The target was a DUF3261 domain-containing protein.

Target sequence: MIGVVLLLSACASQAPLPAGNPTLPLPLQLHIERDQAGQRQDWLLVIQREGSGIRWSMMDPLGIPQARQQLIDGHWQADGLLPPNPEARELFAALLFALTPANELLRNYPDAQQQVGQRSLPARWDIRYAQPLSFQMNLPQGPHYRVSALDESTP

Starting minibinder sequence: SKKKFQKLVVKMFEKFFTERLPKIKLSKDYYDFVLLFLEAIYKVNPLFSEKKYKEWKKLLEEKYKNQ

Modelled complex:
């Protein structure tokens, strides 16, 4: 019984990480549309360099923080603002996969498969692109996400 | 649509600063969180006026200082 519980926990708990350091088009401001069980939510996600790492900050349209984490040397680090958010950890890992340039994909994710306008990590993430920064993500037994960059609008 | 969401974001900041901010206490971490979003979104959302951005940033700073 203990061995079965540990195996199930290990399979469910770890989001894949890249083998190296993918080049990301930072800074990014993303609109996340989340759809699960007929409930729709909108989130703002800001991804930007901060010190030696990359800060991932997400809030809802009421201004309530949803997640804040850093990616430092390939590892996610929480910083005490918010309790652990397992959905956000999975979402951010899937986004990191989706934002990895095509020419860096296989060295960072050896099990990845890609076609024109689509990539997947088998049994985990399926990404469909309308544009490089406009895509949908399907997570098995998880939410469906639609992701798009906010318009760049400096005069 | 992007424009619809850009408008929602402006309304979110208006509501946050007029209704929510006066009624809460800001930790350092929450202050930094809000400031990060205010600055990041102002850079990319054409519906943010410079006047409102400056007013909101000032309100945030004064709230944190005076609570």
């Amino acid at each position: 019984m203990i061995g079965v519980v540990l195996l199930l926990s290990a399979c469910a708990s770890q989001a894949p990480l890249p083998a190296g350091n993918p080049t990301l088009p930072l800074p990014l401001q993303l609109h996340i549309e989340r759809d699960q069980a007929g409930q729709r939510q909108d989130w703002l996600l800001v991804i930007q360099r901060e010190g030696s790492g990359i800060r991932w900050s997400m809030m809802d349209p009421l201004g309530i923080p949803q997640a804040r984490q850093q990616l430092i040397d390939g590892h996610w680090q929480a910083d005490g603002l918010l309790p652990p958010n397992p959905e956000a950890r999975e979402l951010f890992a899937a986004l990191l996969f989706a934002l990895t340039p095509a020419n860096e994909l296989l060295r960072n994710y050896p099990d990845a498969q890609q076609q024109v306008g689509q990539r997947s990590l088998p049994a985990r993430w399926d990404i469909r692109y309308a544009q490089p920064l406009s895509f949908q993500m399907n997570l098995p037994q998880g939410p469906h996400y639609r992701v798009s960059a906010l318009d760049e609008s400096t005069p | 649509s992007k424009k619809k969401f850009q408008k929602l974001v402006v309304k979110m900041f208006e509501k946050f600063f007029t209704e929510r901010l006066p009624k809460i206490k800001l930790s350092k971490d929450y202050y930094d969180f809000v400031l990060l979003f205010l600055e990041a979104i102002y850079k990319v959302n054409p519906l943010f006026s410079e006047k409102k951005y400056k007013e909101w940033k000032k309100l945030l700073e004064e709230k944190y200082k005076n609570q």

All structures were predicted, and every verdict on binding was computed from their interfaces rather than measured.

Under Phe33Gln, in the binder's second helix, the predicted interface became weaker. The phenylalanine had lain against target Ser57, Met59, Pro65, Arg68 and Leu81. Glutamine made a hydrogen bond to the backbone of target Met58 but let go of Arg68 and Leu81. Binder Met12 and Phe13 also lost target Met59, and binder Asp29 lost its salt bridge to Arg68. The new bond apparently could not replace a broad nonpolar ring.

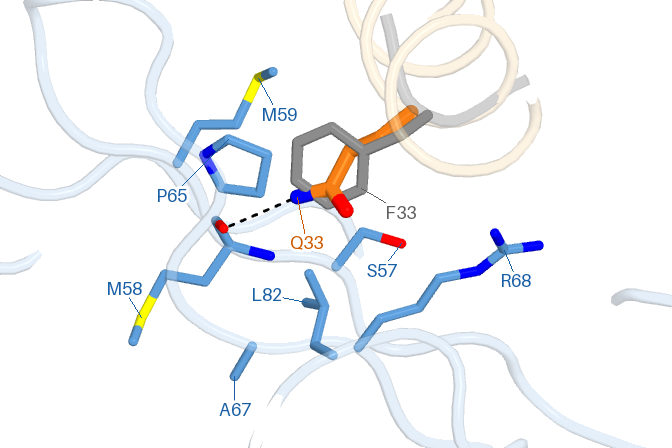
Phe33Gln beside target Ser57, Met58, Met59, Pro65 and Arg68, with the old side chain gray, the new one orange and target residues blue. Dashes in these pictures mark polar contacts in a single prediction; the discussion ignores those that don't recur across predictions.

If Arg20Glu was applied to the first helix of the starting design, predicted binding went down. Arginine had rested against target Ile64, whereas the shorter glutamate only grazed target Leu62. Binder Lys15 gained contact with Leu62, but binder Phe13 lost target Met59. Arginine's reach probably suited this nonpolar loop, although the reversal of charge may also have mattered.

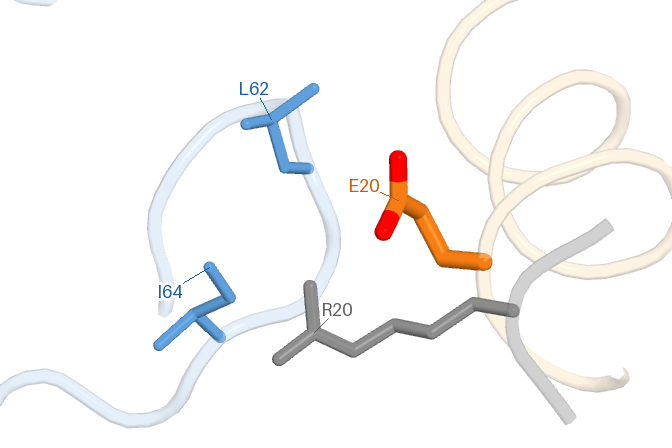
Arg20Glu with target Leu62 and Ile64.

In this binder, the first-helix mutation Phe5Tyr reduced modelled binding. Phenylalanine had sat among target His31, Asp42, Leu44 and Leu150. Tyrosine gave up Leu44 and formed a hydrogen bond to the backbone of target Trp43, while binder Gln6 formed another to target Glu152. A polar group must shed water to make such bonds, and the gain seemed too small to offset the lost hydrophobic contact.

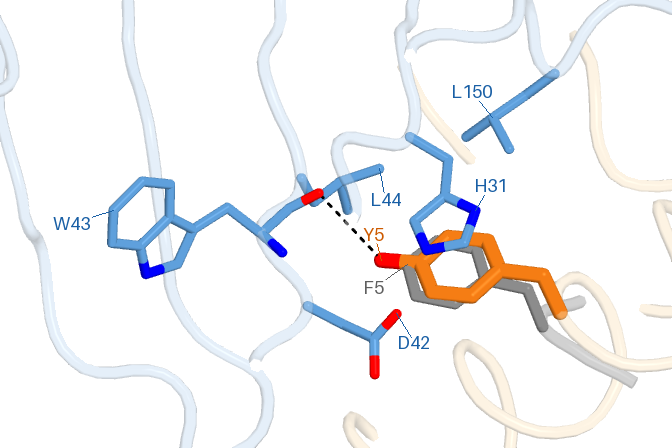
Phe5Tyr among target His31, Asp42, Trp43, Leu44 and Leu150.

When Phe16Tyr was introduced into the first helix, the predicted complex was weaker. Phenylalanine had only brushed target Leu62, and tyrosine made similarly faint contact with Leu62 and Gly63, while binder Phe13 parted from target Met59. These small differences did not clearly explain the result.

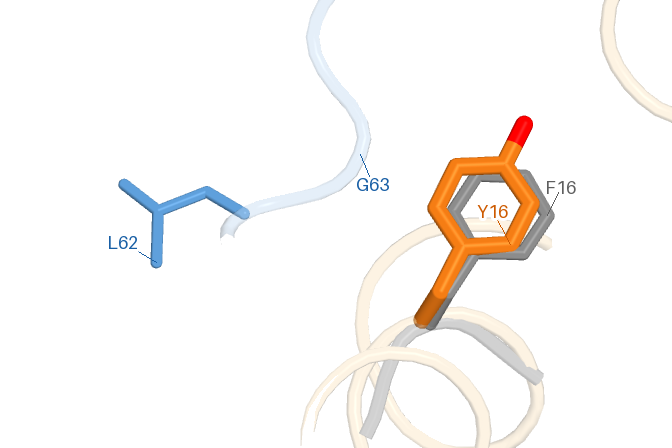
Phe16Tyr near target Leu62 and Gly63.

Computed against the running best, still the starting design, Met12Leu was negative for binding. From the first helix, methionine had stretched across target Met59, Pro61 and Leu62, of which leucine retained only Pro61. Both side chains are hydrophobic, so the difference probably lay in the length and flexibility of the unbranched methionine.

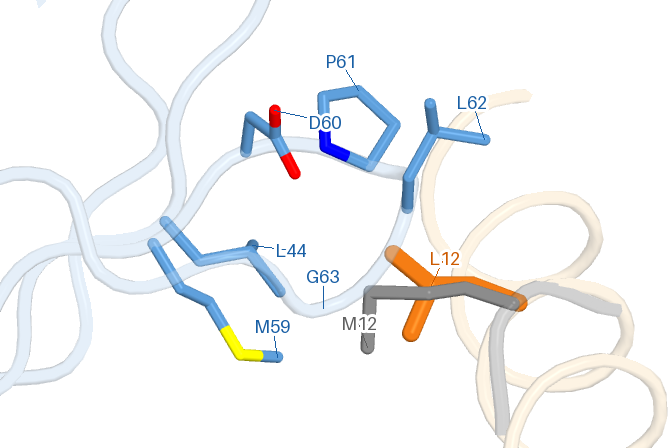
Met12Leu with target Met59, Asp60, Pro61, Leu62 and Gly63.

Under Phe13Tyr, also in the first helix, the modelled interface became much weaker. Either ring touched target Met59, and the mutant even added a contact from binder Lys2 to target Glu152 and a hydrogen bond from binder Gln6 to the backbone of target Leu150. The contacts therefore did not account for the loss. One possibility was that the hydroxyl was poorly accommodated in nonpolar surroundings.

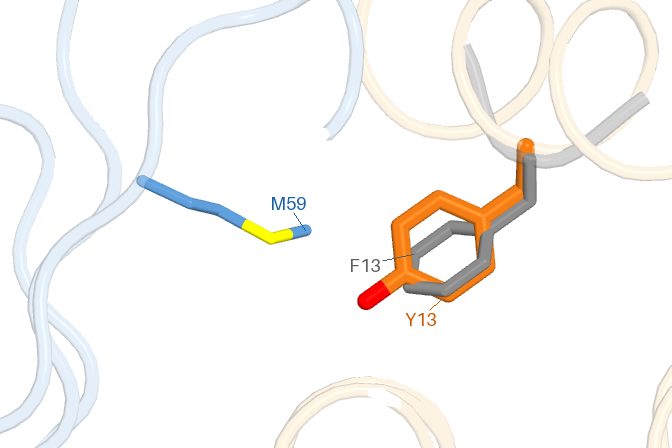
Phe13Tyr beside target Met59.

With Ala40Leu applied to the second helix, predicted binding fell. Alanine had touched target Val46. Leucine kept that contact and reached target Gln48, and its backbone formed a hydrogen bond to target Gln29. Since the added contacts brought no benefit, the larger side chain may have crowded a place where the helix ran close to the target's strands.

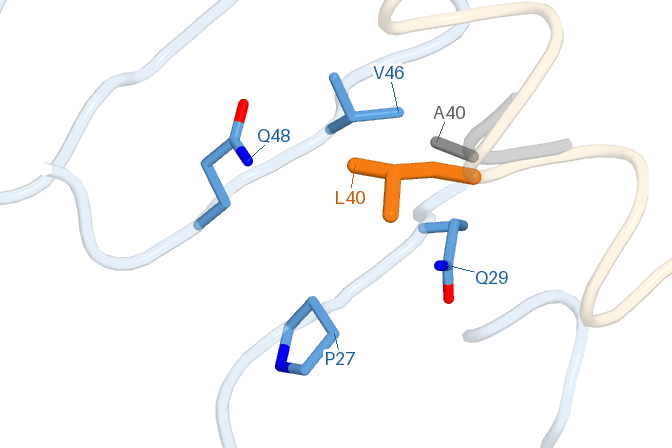
Ala40Leu with target Pro27, Gln29, Val46 and Gln48.

Val44Thr, near the end of the second helix, greatly reduced predicted binding. Valine had nestled against target Gln29 and Leu150. Threonine stayed against Gln29 and hydrogen-bonded to it, but lost Leu150. The two residues have nearly the same shape, with a hydroxyl in place of a methyl, which suggested that valine's nonpolar surface was part of what this site needed.

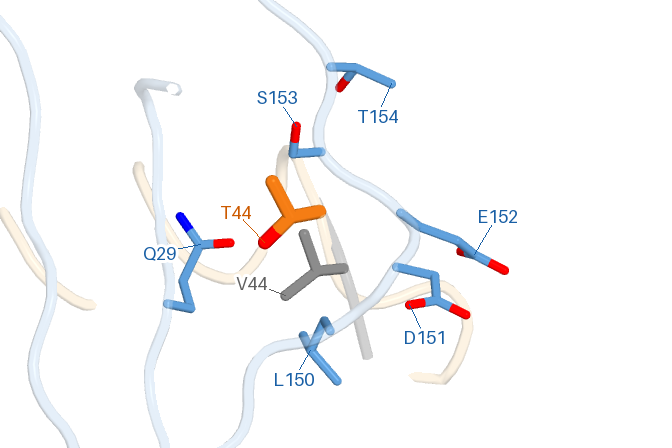
Val44Thr near target Gln29, Leu150 and Asp151.

When Ala40Ser was introduced into the second helix, the predicted complex was tighter, and this mutant became the running best. Serine preserved alanine's contact with target Val46 and added a hydrogen bond to target Gln29; elsewhere, binder Lys15 met target Leu62. Unlike leucine at this position, serine added little bulk. Its likely advantage was a polar bond gained without disturbing the existing fit.

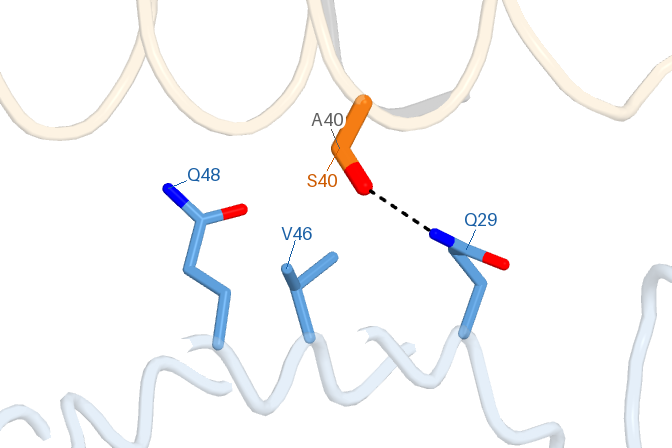
Ala40Ser with target Gln29, Val46 and Gln48.

Compared with the running best, which now carried Ser40, Ile41Thr was computed to be strongly negative for binding. Isoleucine, in the second helix, had leaned on target Gln29 and Leu44. Threonine offered only a hydrogen bond to Gln29. The smaller, more polar side chain presumably left Leu44 less well covered, so that here a bond to Gln29 came at the expense of hydrophobic packing.

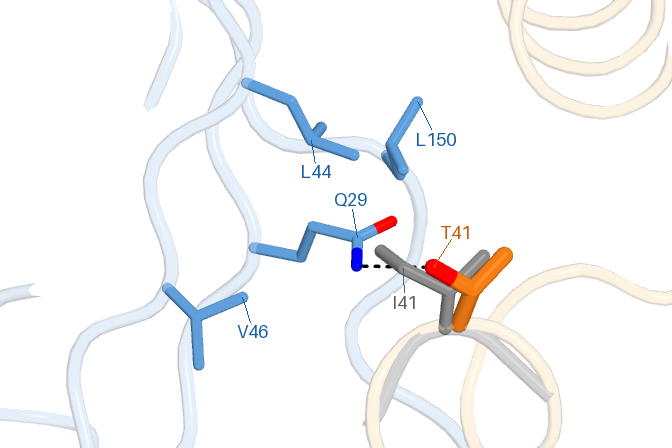
Ile41Thr among target Gln29, Leu44, Val46 and Leu150.

Under Asp29Pro, early in the second helix, the predicted interface became neither clearly stronger nor weaker, and the mutation was not kept. Aspartate had formed a salt bridge with target Arg68 and touched target Leu81, while proline retained only Leu81. Binder Tyr30 gained Leu81, and binder Met12 and Phe13 lost target Leu44 and Met59, respectively. Proline is often tolerated in a helix's first turn, and the salt bridge appeared dispensable.

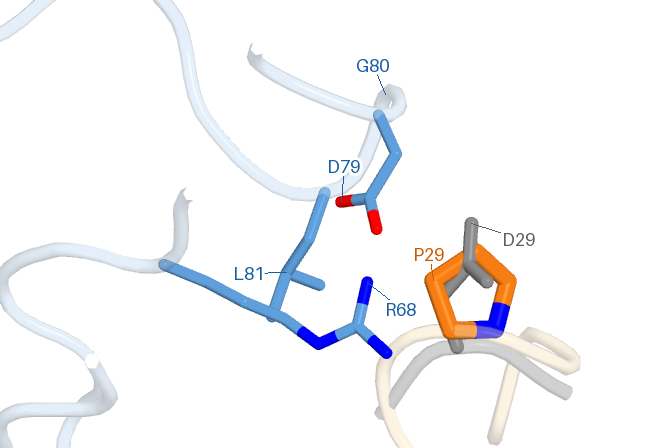
Asp29Pro with target Arg68, Asp79, Gly80 and Leu81.

If Asp29Glu was applied instead, predicted binding stayed about flat, and aspartate again remained. Glutamate preserved the negative charge and the contact with target Leu81, yet it no longer paired with target Arg68. This supported the inference that the salt bridge contributed little, as is common for ion pairs that compete with water.

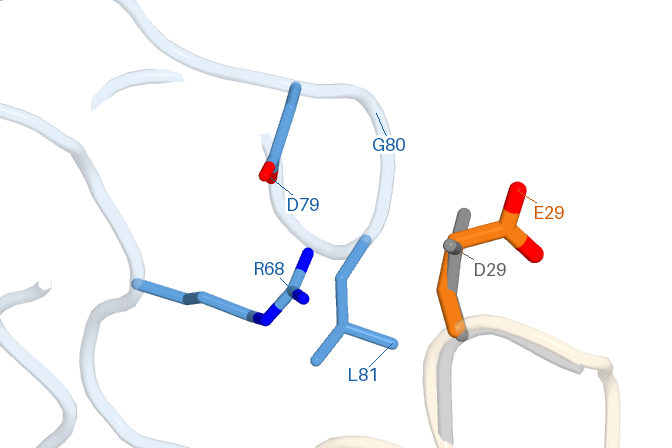
Asp29Glu with target Arg68, Asp79, Gly80 and Leu81.

In this binder, Val9Ile boosted predicted binding and joined Ser40 in the running best. Both residues met target Leu44 from the first helix, but isoleucine's extra carbon may have filled the space more fully. The surroundings also shifted: binder Met12 exchanged target Leu44 for Leu62 and Gly63, binder Asp29 reached target Gly80, and binder Phe13 and Lys15 lost target Met59 and Leu62, respectively. Some of the benefit could have come from this resettling.

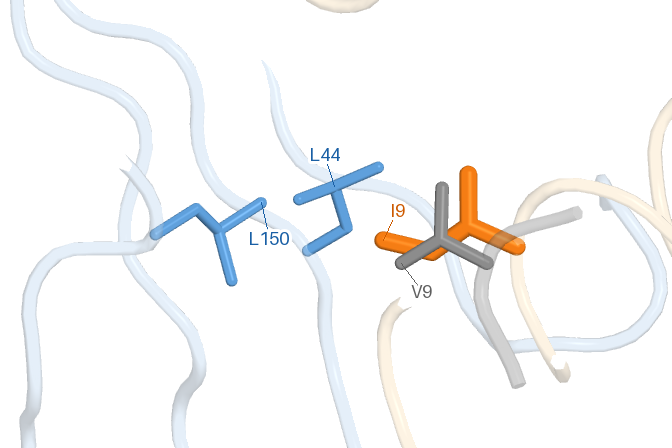
Val9Ile beside target Leu44 and Leu150.

When Val44Leu was introduced into this new running best, the modelled complex was much weaker. Valine now lay against target Gln29 and Asp151, as did leucine. Farther away, binder Gln6 lost its hydrogen bond to the backbone of target Leu150, binder Asp29 left target Gly80, and binder Tyr30 traded target Leu81 for a bond to the backbone of Gly63. The longer side chain may have nudged the binder out of position; hydrophobicity alone seemed insufficient here.

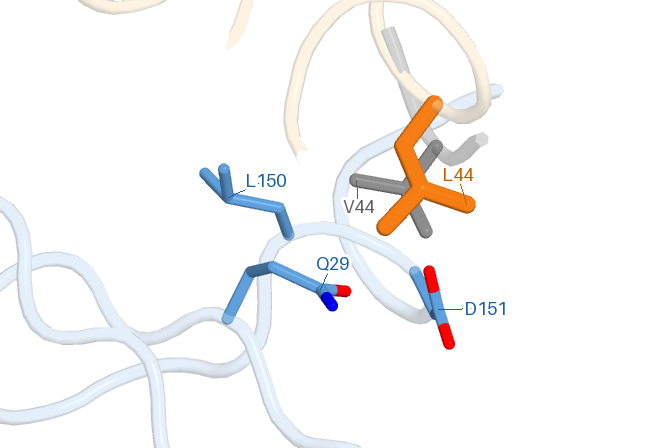
Val44Leu near target Gln29, Leu150 and Asp151.

Computed against the running best, Asp29Tyr was strongly negative for binding. Aspartate's salt bridge to target Arg68 and contacts with Gly80 and Leu81 gave way to a ring lying against Arg68, Leu81 and Leu82. Binder Tyr30 and Phe33 both lost Leu81, Tyr30 bonded to the backbone of target Gly63, and binder Gln6 lost its bond to target Leu150. Because proline and glutamate had shed the salt bridge harmlessly, the likelier cause was a bulky ring displacing its neighbors.

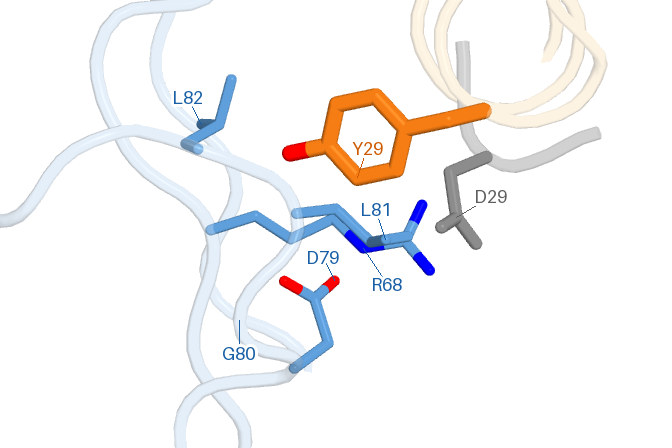
Asp29Tyr with target Arg68, Gly80, Leu81 and Leu82.

Under Ile9Lys, in the first helix, the predicted interface became far weaker. Lysine maintained isoleucine's contact with target Leu44 and extended to Leu150, but binder Lys2, Asp29 and Tyr30 lost target Glu152, Gly80 and Leu81, respectively. Although lysine's carbon chain can lie along leucines, bringing its charged tip into this nonpolar patch was probably costly.

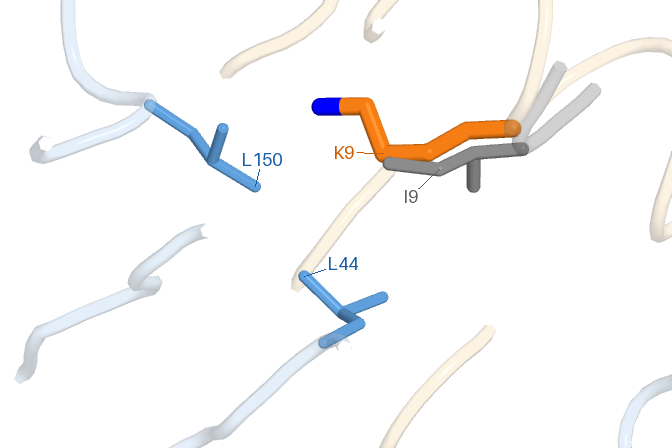
Ile9Lys beside target Leu44 and Leu150.

With Ser27Glu applied to the loop between the binder's helices, expected binding stayed roughly level, and serine was retained. Serine had only skimmed target Leu81, and glutamate found no lasting partner. Contacts from binder Lys2 to target Glu152 and from binder Asp29 to target Gly80 disappeared, as did the bond from binder Gln6 to target Leu150. Their loss without evident penalty suggested that they were not, by themselves, behind the earlier large declines.

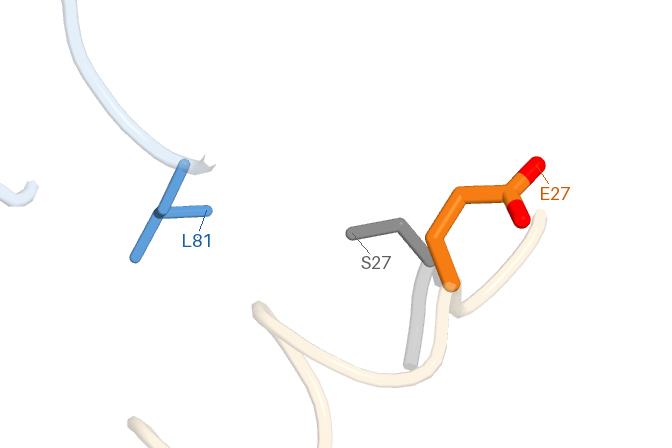
Ser27Glu near target Leu81.

In the second helix, Val44Ser sharply reduced modelled binding. Valine had touched target Gln29 and Asp151, whereas serine kept only Gln29, to which it formed a hydrogen bond. Binder Asp29, Tyr30 and Phe33 also lost target Gly80, Leu81 and Met58, respectively. Taken with the threonine and leucine mutants, this pointed to a site that required both valine's compact shape and its nonpolar character.

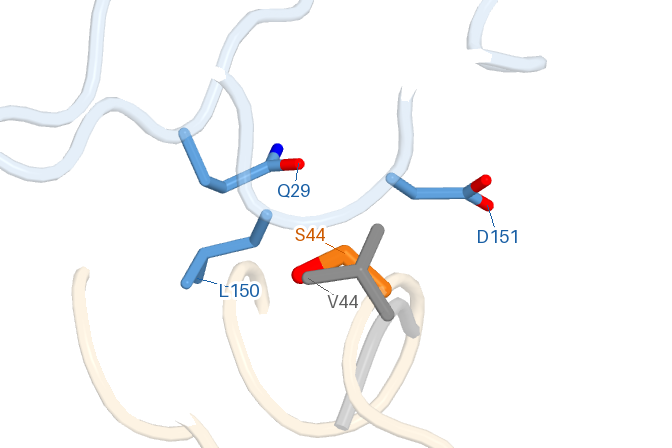
Val44Ser near target Gln29, Leu150 and Asp151.

When Phe37Leu was introduced in the middle of the second helix, the predicted complex was essentially no different, and phenylalanine stayed. The ring had spanned target Leu44, Val46, Ser57, Met58 and Met59, and leucine relinquished Leu44 and Met58. Binder Met12 moved from target Leu62 and Gly63 to Leu44 and Asp60, binder Leu8 gained target Asp42, and binder Gln6 lost its bond to target Leu150. A smaller hydrophobic residue seemed adequate, perhaps because Met12 helped cover Leu44.

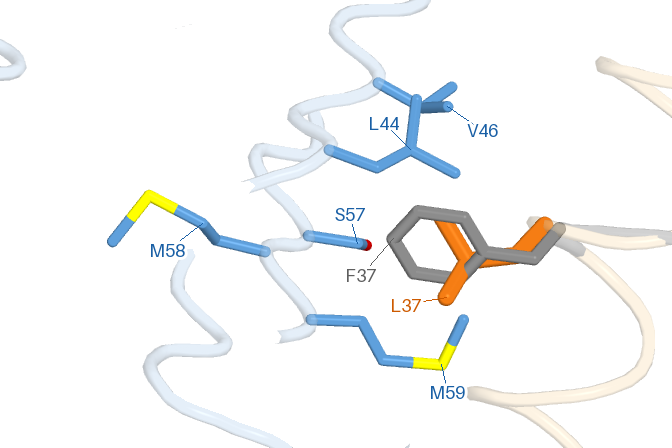
Phe37Leu among target Leu44, Val46, Ser57, Met58 and Met59.

The best design overall was Val9Ile/Ala40Ser. It was predicted to bind far better than the starting design, and its interface was modelled with confidence.

Final sequence: SKKKFQKLIVKMFEKFFTERLPKIKLSKDYYDFVLLFLESIYKVNPLFSEKKYKEWKKLLEEKYKNQ

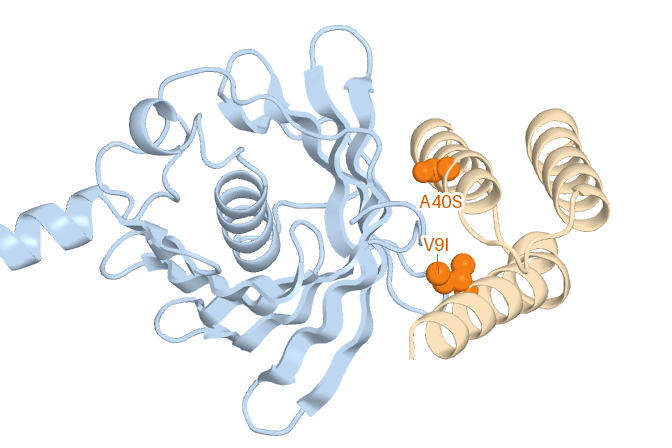
The whole final complex, with the target pale blue, the binder pale orange and the Val9Ile/Ala40Ser side chains as orange spheres.

The predictions favored a binder that closely covered the target's nonpolar surface around Leu44, Val46 and Met59 and the adjoining loops. On the binder's first helix, this meant phenylalanine at position 5 and isoleucine at 9 against target Leu44, and a flexible methionine at 12 along target Met59, Pro61 and Leu62. Binder Phe13, Phe16 and Arg20 were also preferred to their tested replacements, despite little direct contact in the final complex. On the second helix, the predictions favored phenylalanine at 33 between target Met59, Pro65 and Leu81, phenylalanine or leucine at 37, isoleucine at 41 and a compact valine at 44. Position 40 was best kept small, with serine supplying a hydrogen bond to target Gln29. Binder position 27 tolerated glutamate, and position 29 tolerated glutamate or proline without the salt bridge to target Arg68.

The predictions disfavored large side chains at binder positions 29, 40 and 44, lysine at 9, and tyrosine in place of phenylalanine at 5, 13 or 16. They also went against polar replacements at 33, 41 and 44, each of which gained a hydrogen bond while surrendering close contacts. The one polar replacement that improved predicted binding added its hydrogen bond while keeping the packing already there.